User: The target is an antirestriction protein from Vibrio.

Target sequence: MITASIVPVQERFSFYPSITPNYQYLEQAVYHFSDRFITDYSGGYWEFVTLDNGGKFAYPEMGESVAVNNAYNCASASLSKEAAGICIWLIMLSNCAISAYHHGNSAELESLSEHHVLLMDYAREHAEWESIALVID

Starting binder: FWRARKAIFALLKLKLLSKENAPIIEEIIKEVEKIGEEGDPSMEPPLDKFLRIVEAAVEEEREKKKQ

Here is the predicted structure of the unmutated complex.
């Protein structure tokens, strides 16, 4: 079983940089996909989470019933804020990995791909997996 | 477009896991990119089937690496 832990305030500064030097792009992609996929998303605080398998994700501080819609595959689900965050991060990681590939950044491609694998392993164990899988498919 | 992008990422993962097949996988990525750019709706079902095959291959390679 993969265990999730909230990143303490003192360690938040290293959360994104630990993934890639190009971390500002990752953060912008998170906001972009949140705006497109999460109903009534208006920004706000994000909790940072580390997984004991080495994975990472974040979720927005919103209500526990978050409406998520993927217009690309026509999926809709009502998810916890944690599950919504998992969806956004899986979509962000894959999208940014493809971008890294096109820019010839093999180190970033490998890092983003590995982080996607690690988060997917956690997502498959999640109680809301069936809804997560539907949204990201 | 969406299916093509998912297939490209699955292929990228497979390329990282199967170095011996990396050149062939790279050529397949280029073909999938071309199909995605063309946007022909009739290609969506075959792309979806292909995506499932690649995803299964990625999981198989991951299981081998764990051993």
């Amino acid at each position: 079983m993969i265990t999730a832990s909230i990143v303490p305030v003192q360690e938040r500064f290293s959360f994104y940089p630990s993934i890639t030097p190009n971390y500002q792009y990752l953060e912008q992609a998170v906001y972009h996909f949140s705006d497109r996929f999460i109903t009534d998303y208006s920004g706000g605080y994000w909790e940072f989470v580390t997984l004991d398998n080495g994975g990472k994700f974040a979720y927005p501080e919103m209500g526990e019933s978050v409406a998520v819609n993927n217009a690309y595959n026509c999926a809709s689900a009502s998810l916890s804020k944690e599950a919504a965050g998992i969806c956004i991060w899986l979509i962000m990681l894959s999208n940014c990995a493809i971008s890294a590939y096109h820019h010839g950044n093999s180190a970033e491609l490998e890092s983003l791909s590995e982080h996607h694998v690690l988060l997917m392993d956690y997502a498959r164990e999640h109680a809301e997996w069936e809804s997560i899988a539907l949204v990201i498919d | 477009f969406w299916r093509a992008r998912k297939a490209i990422f699955a292929l990228l993962k497979l390329k990282l896991l199967s170095k011996e097949n990396a050149p062939i996988i790279e050529e397949i990525i280029k073909e999938v990119e071309k199909i995605g750019e063309e946007g022909d709706p009739s290609m969506e079902p075959p792309l979806d089937k292909f995506l499932r095959i690649v995803e299964a291959a990625v999981e198989e390679e991951r299981e081998k690496k764990k051993q």

Advisor: Every structure and binding outcome here is a computed prediction, with no affinity measurement behind it.

User: The first candidate carries E33R and E59D. Binder E33, in helix 2, hydrogen-bonds to and lies against target H102, while E59, in helix 3, forms a salt bridge with target R124. Would it outcompete the starting design?

Advisor: No, it is predicted to lose, so the start remains the incumbent. R33 keeps the H102 contacts, but D59 hardly reaches R124, and binder W2 and I8 lose packing against target I91 and I98. Aspartate may be too short for the salt bridge, though either replacement could be responsible.

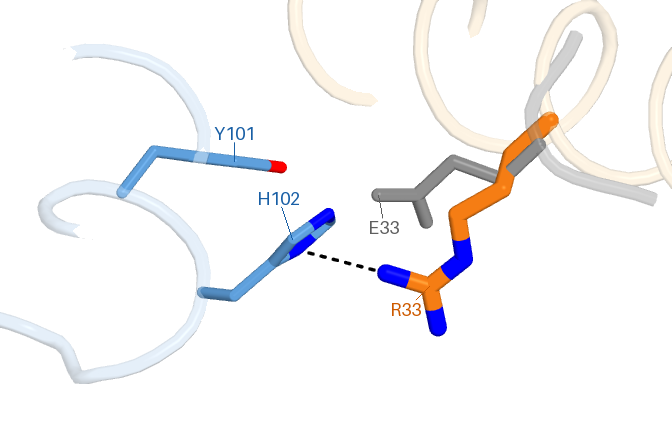
E33R beside target Y101 and H102, with the old side chain gray, the new one orange and target residues blue. Throughout, dashed lines are the polar contacts of just the one model drawn; the text goes by what most predictions agree on, which may be fewer bonds.

User: Next come E33N, again at target H102, and R62E. Binder R62, in helix 3, rests on target V117 and pairs with D121, close to the like-charged R124. Would these likely compromise the binder's hold?

Advisor: Yes, a weaker hold is predicted. N33 keeps the hydrogen bond but not the packing, E62 only grazes V117, and binder E59 loses its bridge to R124. Turning D121's positive partner negative is a plausible cause.

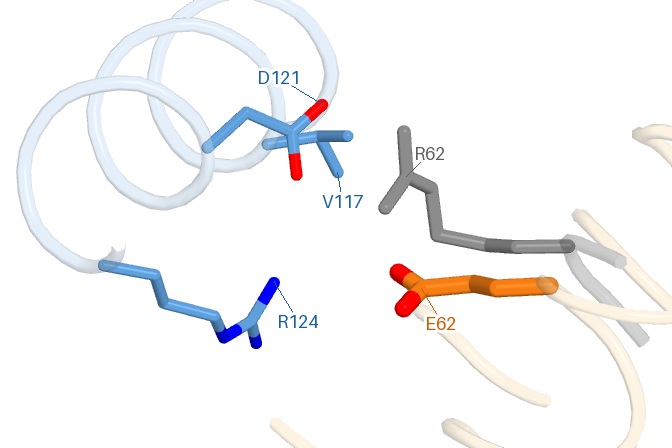
R62E with target V117, D121 and R124.

User: Consider I8D, L12Y and E33M. In binder helix 1, I8 touches target I98, and L12 touches I98, Y101 and L109; E33 bonds to target H102. Is weaker binding predicted?

Advisor: Yes, much weaker binding is predicted. D8 sits against I98, Y12 trades I98 for target S113, and M33 touches H102 without a hydrogen bond. A charge and a bulky ring may suit this largely nonpolar patch poorly, but the effects cannot be separated.

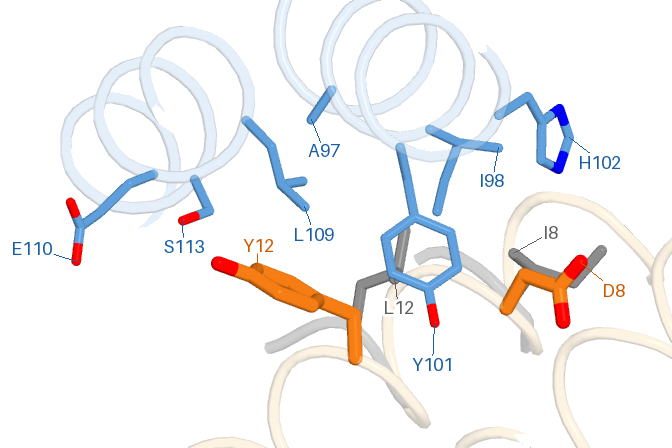
L12Y and I8D among target I98, Y101, L109 and S113.

User: Binder F9, in helix 1, nestles among target S94, A97, I98, S113 and H116. Would F9R outcompete the incumbent?

Advisor: No, it is predicted to lose badly, and no reliable bound arrangement emerges. The ring apparently fills a pocket between target helices, where a flexible, charged arginine would be costly to bury.

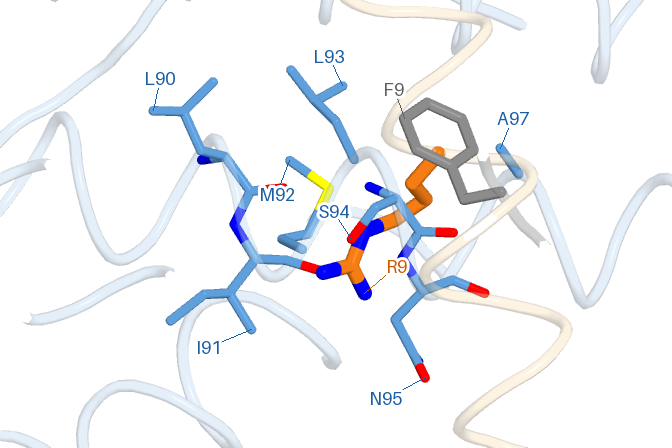
F9R laid onto the earlier design's pose, near target I91, S94 and A97.

User: What about A7V in helix 1 and D48N in helix 3? Neither original residue consistently touches the target. Would they likely compromise the hold?

Advisor: Unlikely; the hold is predicted to tighten, and this candidate becomes the incumbent. V7 and N48 also make no lasting contact, although binder W2 now packs against target F37. That contact appears in some losing candidates too, so it does not explain the gain.

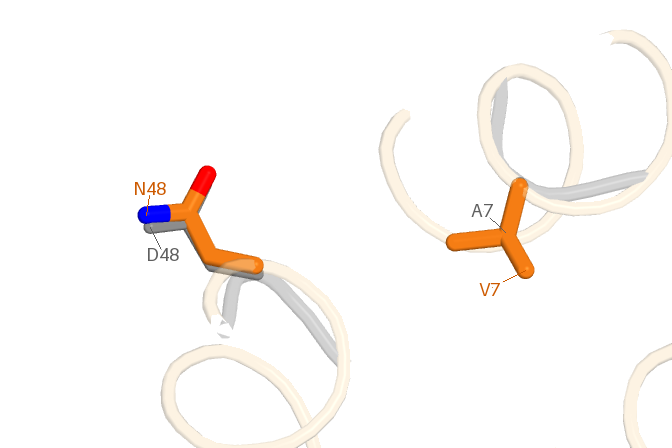
A7V and D48N, with no target residue close enough to draw.

User: Now take R5V with F9K. Binder R5, in helix 1, hydrogen-bonds to target N95 and leans on I98, and F9 occupies the pocket. Would poorer binding be expected?

Advisor: Yes, far poorer binding is expected, and the model cannot place the binder with confidence. Lysine in the pocket echoes F9R and may account for this, leaving the effect of V5 unknown.

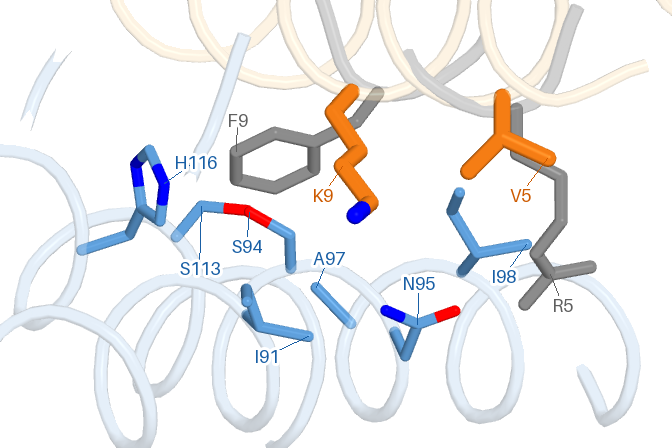
F9K and R5V with target S94, N95, I98 and H116.

User: Binder K6, in helix 1, hydrogen-bonds to the backbone of target I136 and lies against D137. Would K6L outcompete the incumbent?

Advisor: No, a heavy loss is predicted, with no dependable docking. Leucine's side chain cannot donate a hydrogen bond or complement the acidic end of the target chain, which suggests that lysine is an anchor there.

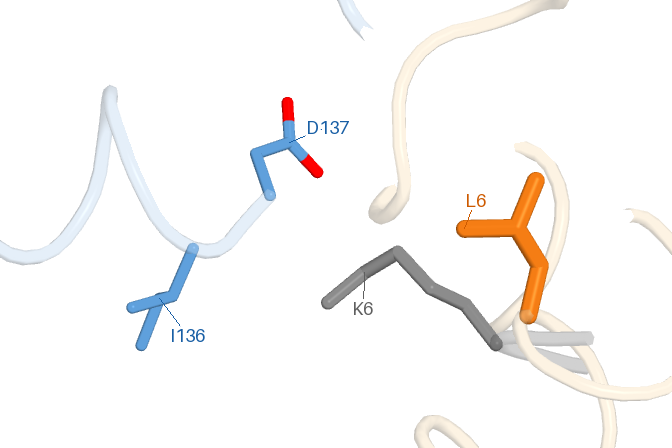
K6L with target I136 and D137.

User: Would R62A likely compromise the hold? The binder's arginine pairs with target D121 but sits near R124.

Advisor: Yes, the predicted hold weakens. A62 makes no stable contact. The salt bridge seems to be worth more than any relief from repulsion by R124.

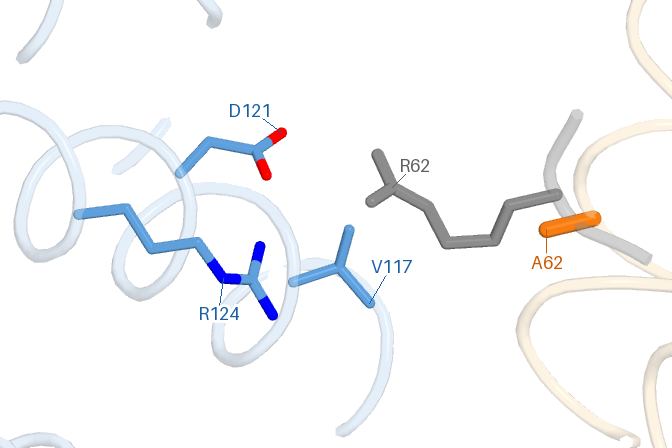
R62A with target V117, D121 and R124.

User: Binder E26, in helix 2, hydrogen-bonds to target Y101 and packs against it. Is the E26I variant predicted to bind less well than the incumbent?

Advisor: Yes, much weaker binding is predicted. I26 merely brushes target Y101 and H102. Binder I29 leaves Y101, E33 loses its bond to H102, and R52 its bridge to target D137. New salt bridges from binder K6 to D137 and K15 to target E110 do not appear to compensate. The glutamate's hydrogen bond may help position helix 2.

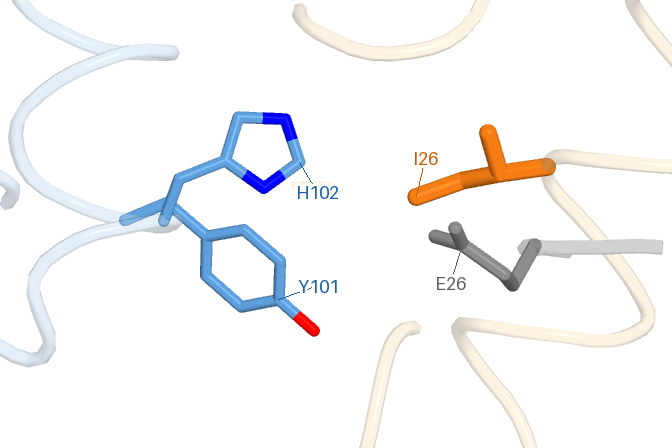
E26I with target Y101 and H102, the old binder laid onto the new pose.

User: Binder K13, in helix 1, only skims target S113, H116 and V117. Would K13L outcompete the incumbent?

Advisor: Yes, it is predicted to win, and it is carried forward. L13 settles against S113 and V117. Leucine probably extends the nonpolar contact beside the F9 pocket, where lysine's charge found no partner.

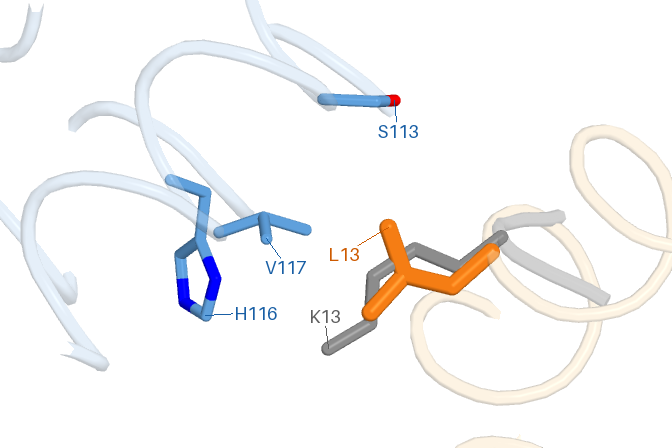
K13L with target S113, H116 and V117.

User: The next candidate has K15M and E20K. Binder K15, in helix 1, grazes target Y101, while E20, in helix 2, has no regular contact. Would they likely compromise the hold?

Advisor: Unlikely; a tighter hold is predicted, and both join the incumbent. M15 packs against Y101, while K20 stays clear of the target. Methionine's flexible, nonpolar chain suits an aromatic ring and may explain the gain, though K20 could contribute indirectly.

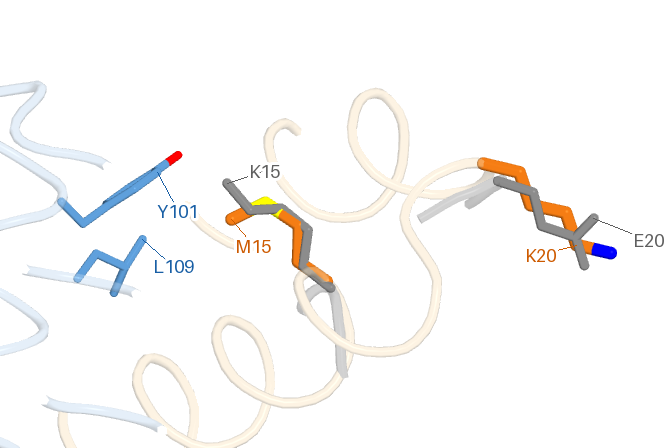
K15M and E20K, with target Y101 and L109.

User: Binder S18 lies in a loop without persistent target contact. Would weaker binding be expected from S18D?

Advisor: No, comparable binding is expected, and the incumbent stays. D18 also keeps off the target, so its charge presumably matters little.

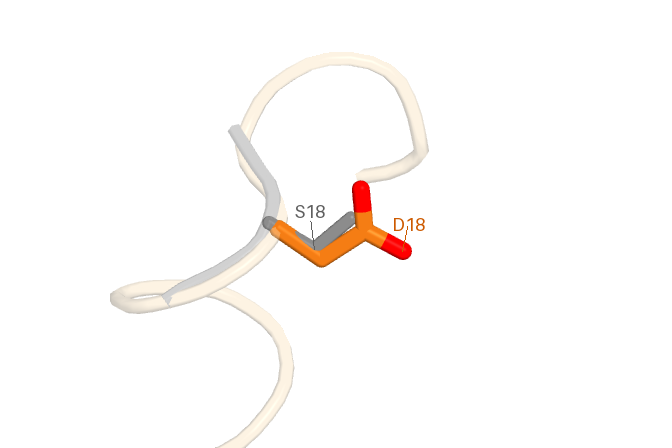
S18D, with no target residue within drawing range.

User: Consider L12F, M15R and R62K. Binder L12 touches target I98 and Y101, M15 touches Y101, and R62 pairs with target D121. Would this candidate outcompete the incumbent?

Advisor: No, it is expected to lose. F12 adds target A97 and L109, but binder I8 and F9 lose I98. R15 scarcely touches Y101, while K62 keeps the salt bridge. The larger ring may crowd its neighbors, or the loss of methionine's packing may be the cost.

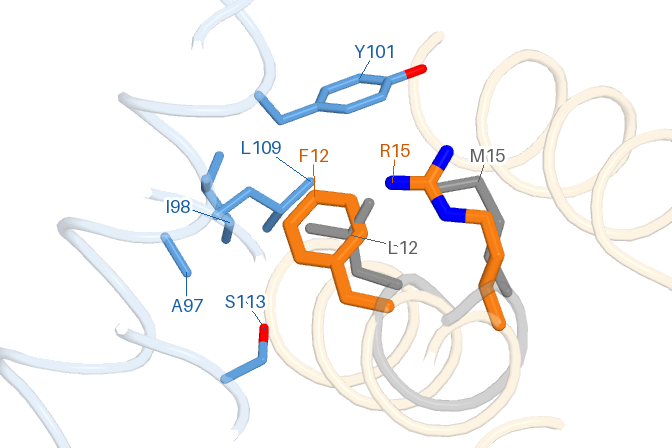
L12F and M15R with target A97, I98, Y101 and L109.

User: Would F9L with M15V likely compromise the hold? Binder F9 fills the pocket, and M15 rests on target Y101.

Advisor: Yes, severely, according to the prediction. L9 retains only target S94 and H116, and V15 no longer reaches the target reliably. Both are nonpolar but smaller, so size and shape probably matter as well as hydrophobicity.

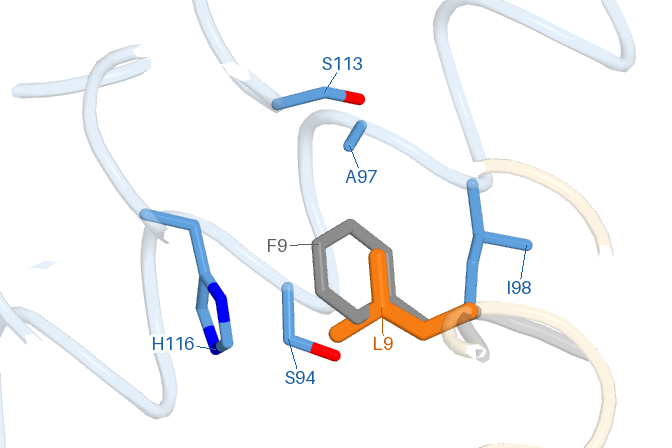
F9L with target S94, A97, I98, S113 and H116.

User: Next are R5D, I8T and E60I. Binder R5 bonds to target N95, R5 and I8 both touch target I98, and E60, in helix 3, has no steady contact. Is weaker binding predicted?

Advisor: No, better binding is predicted, and this becomes the incumbent. D5 gives up N95 and hardly touches I98, T8 still packs against I98, and I60 stays off the target. The contacts do not explain the gain, but they suggest the N95 bond is dispensable.

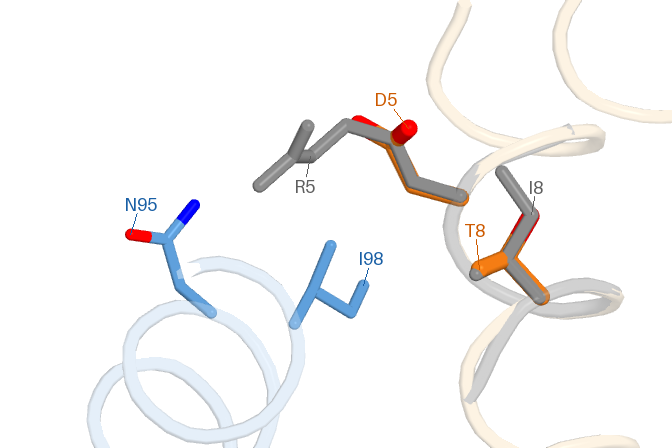
R5D and I8T with target N95 and I98.

User: Would F9T, replacing the binder's ring between target S94, I98 and H116, outcompete the incumbent?

Advisor: No, it is predicted to fall far behind, without a trustworthy bound structure. A small, polar threonine presumably leaves much of the pocket empty.

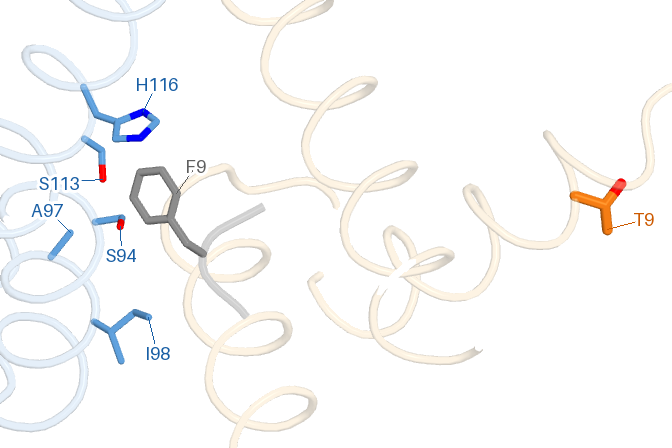
F9T laid onto the earlier design's pose, with target S94, A97, I98, S113 and H116.

User: Take R3N, I29E and E33L. Binder R3, in helix 1, forms a salt bridge and a backbone hydrogen bond with target D137. In helix 2, I29 packs against target Y101 and E33 bonds to H102. Would these likely compromise the hold?

Advisor: Yes, a far weaker hold is predicted, and the binder's placement becomes uncertain. Each replacement removes chemistry suited to its partner: a positive charge, a nonpolar surface or a hydrogen-bonding group. Their individual costs are unknown.

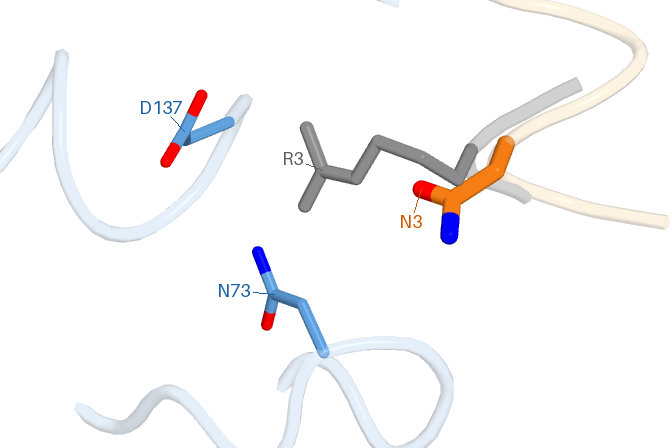
R3N with target N73 and D137.

User: Binder E26 and E33 hydrogen-bond to target Y101 and H102, respectively. Would weaker binding be expected from E26W with E33H?

Advisor: Yes, weaker binding is expected. The new rings pack against the same partners without hydrogen bonds, and binder M15 loses Y101. Packing alone seems a poor substitute here.

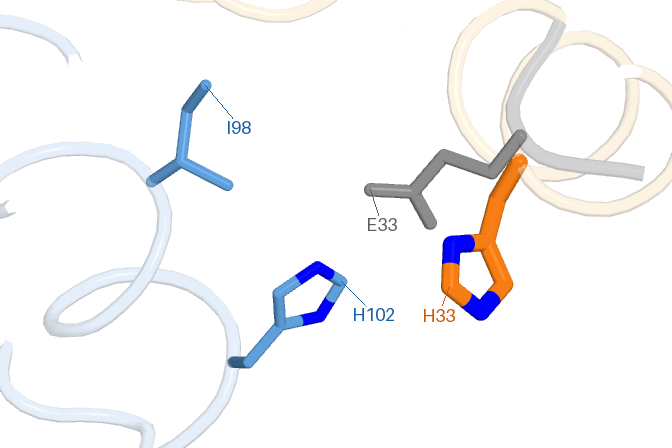
E33H with target I98 and H102.

User: Would F9Q with L16S outcompete the incumbent? Binder F9 occupies the pocket, and L16, in helix 1, lies against target E110.

Advisor: No, it is predicted to lose by a wide margin. Q9 touches only target S94, and S16 just grazes E110 and S113. Binder L13 also loses target V117, and E26 its bond to Y101. Poor pocket filling would fit the other F9 replacements, though L16S may add to the loss.

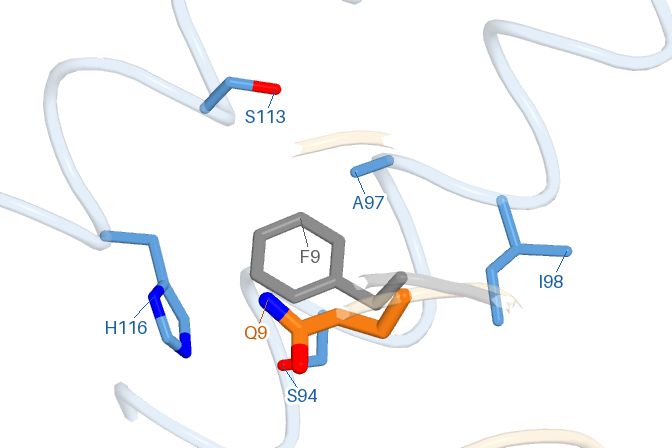
F9Q with target S94, A97, I98, S113 and H116.

User: Which design is best overall, and what does this target want?

Advisor: The best carries R5D, A7V, I8T, K13L, K15M, E20K, D48N and E60I. It is predicted to bind far better than the start, with a confidently modelled interface.

Final binder: FWRADKVTFALLLLMLLSKKNAPIIEEIIKEVEKIGEEGDPSMEPPLNKFLRIVEAAVEIEREKKKQ

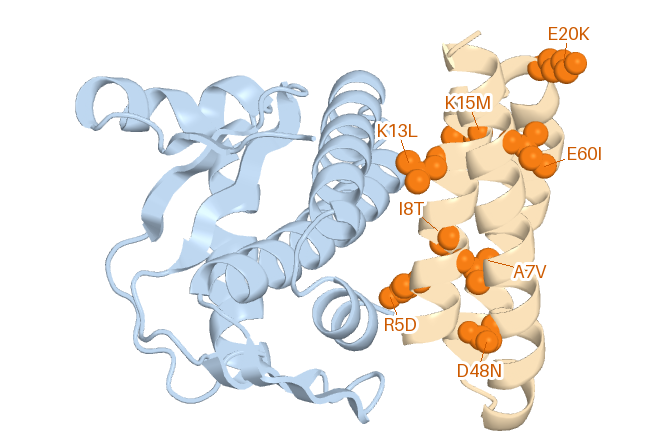
The final complex, with the target pale blue, the binder pale orange and side chains that differ from the start as orange spheres.

The predictions favor a nonpolar face on binder helix 1, centered on F9 in the pocket formed by target S94, A97, I98, S113 and H116. Around it, they favor L12 on target I98 and Y101, L13 on S113 and V117, and M15 on Y101. Binder W2, which packs against target F37, N70, Y72 and I91, and L16, against E110, are never tested alone.

At the edges, they favor matched polar groups. Binder R3, K6 and R52 offer positive side chains to the target's I136–D137 end. Binder E26 and E33 hydrogen-bond to target Y101 and H102, with I29 packing against Y101, while binder E59 and R62 pair with target R124 and D121. Among these, single replacements directly support K6, E26 and R62.

The predictions argue against charged, polar or smaller residues at binder position 9, and against removing the hydrogen-bonding or charged groups at 6, 26 and 62. Larger rings at 12 and a shorter acid at 59 also look unfavorable, although those appear only alongside other replacements.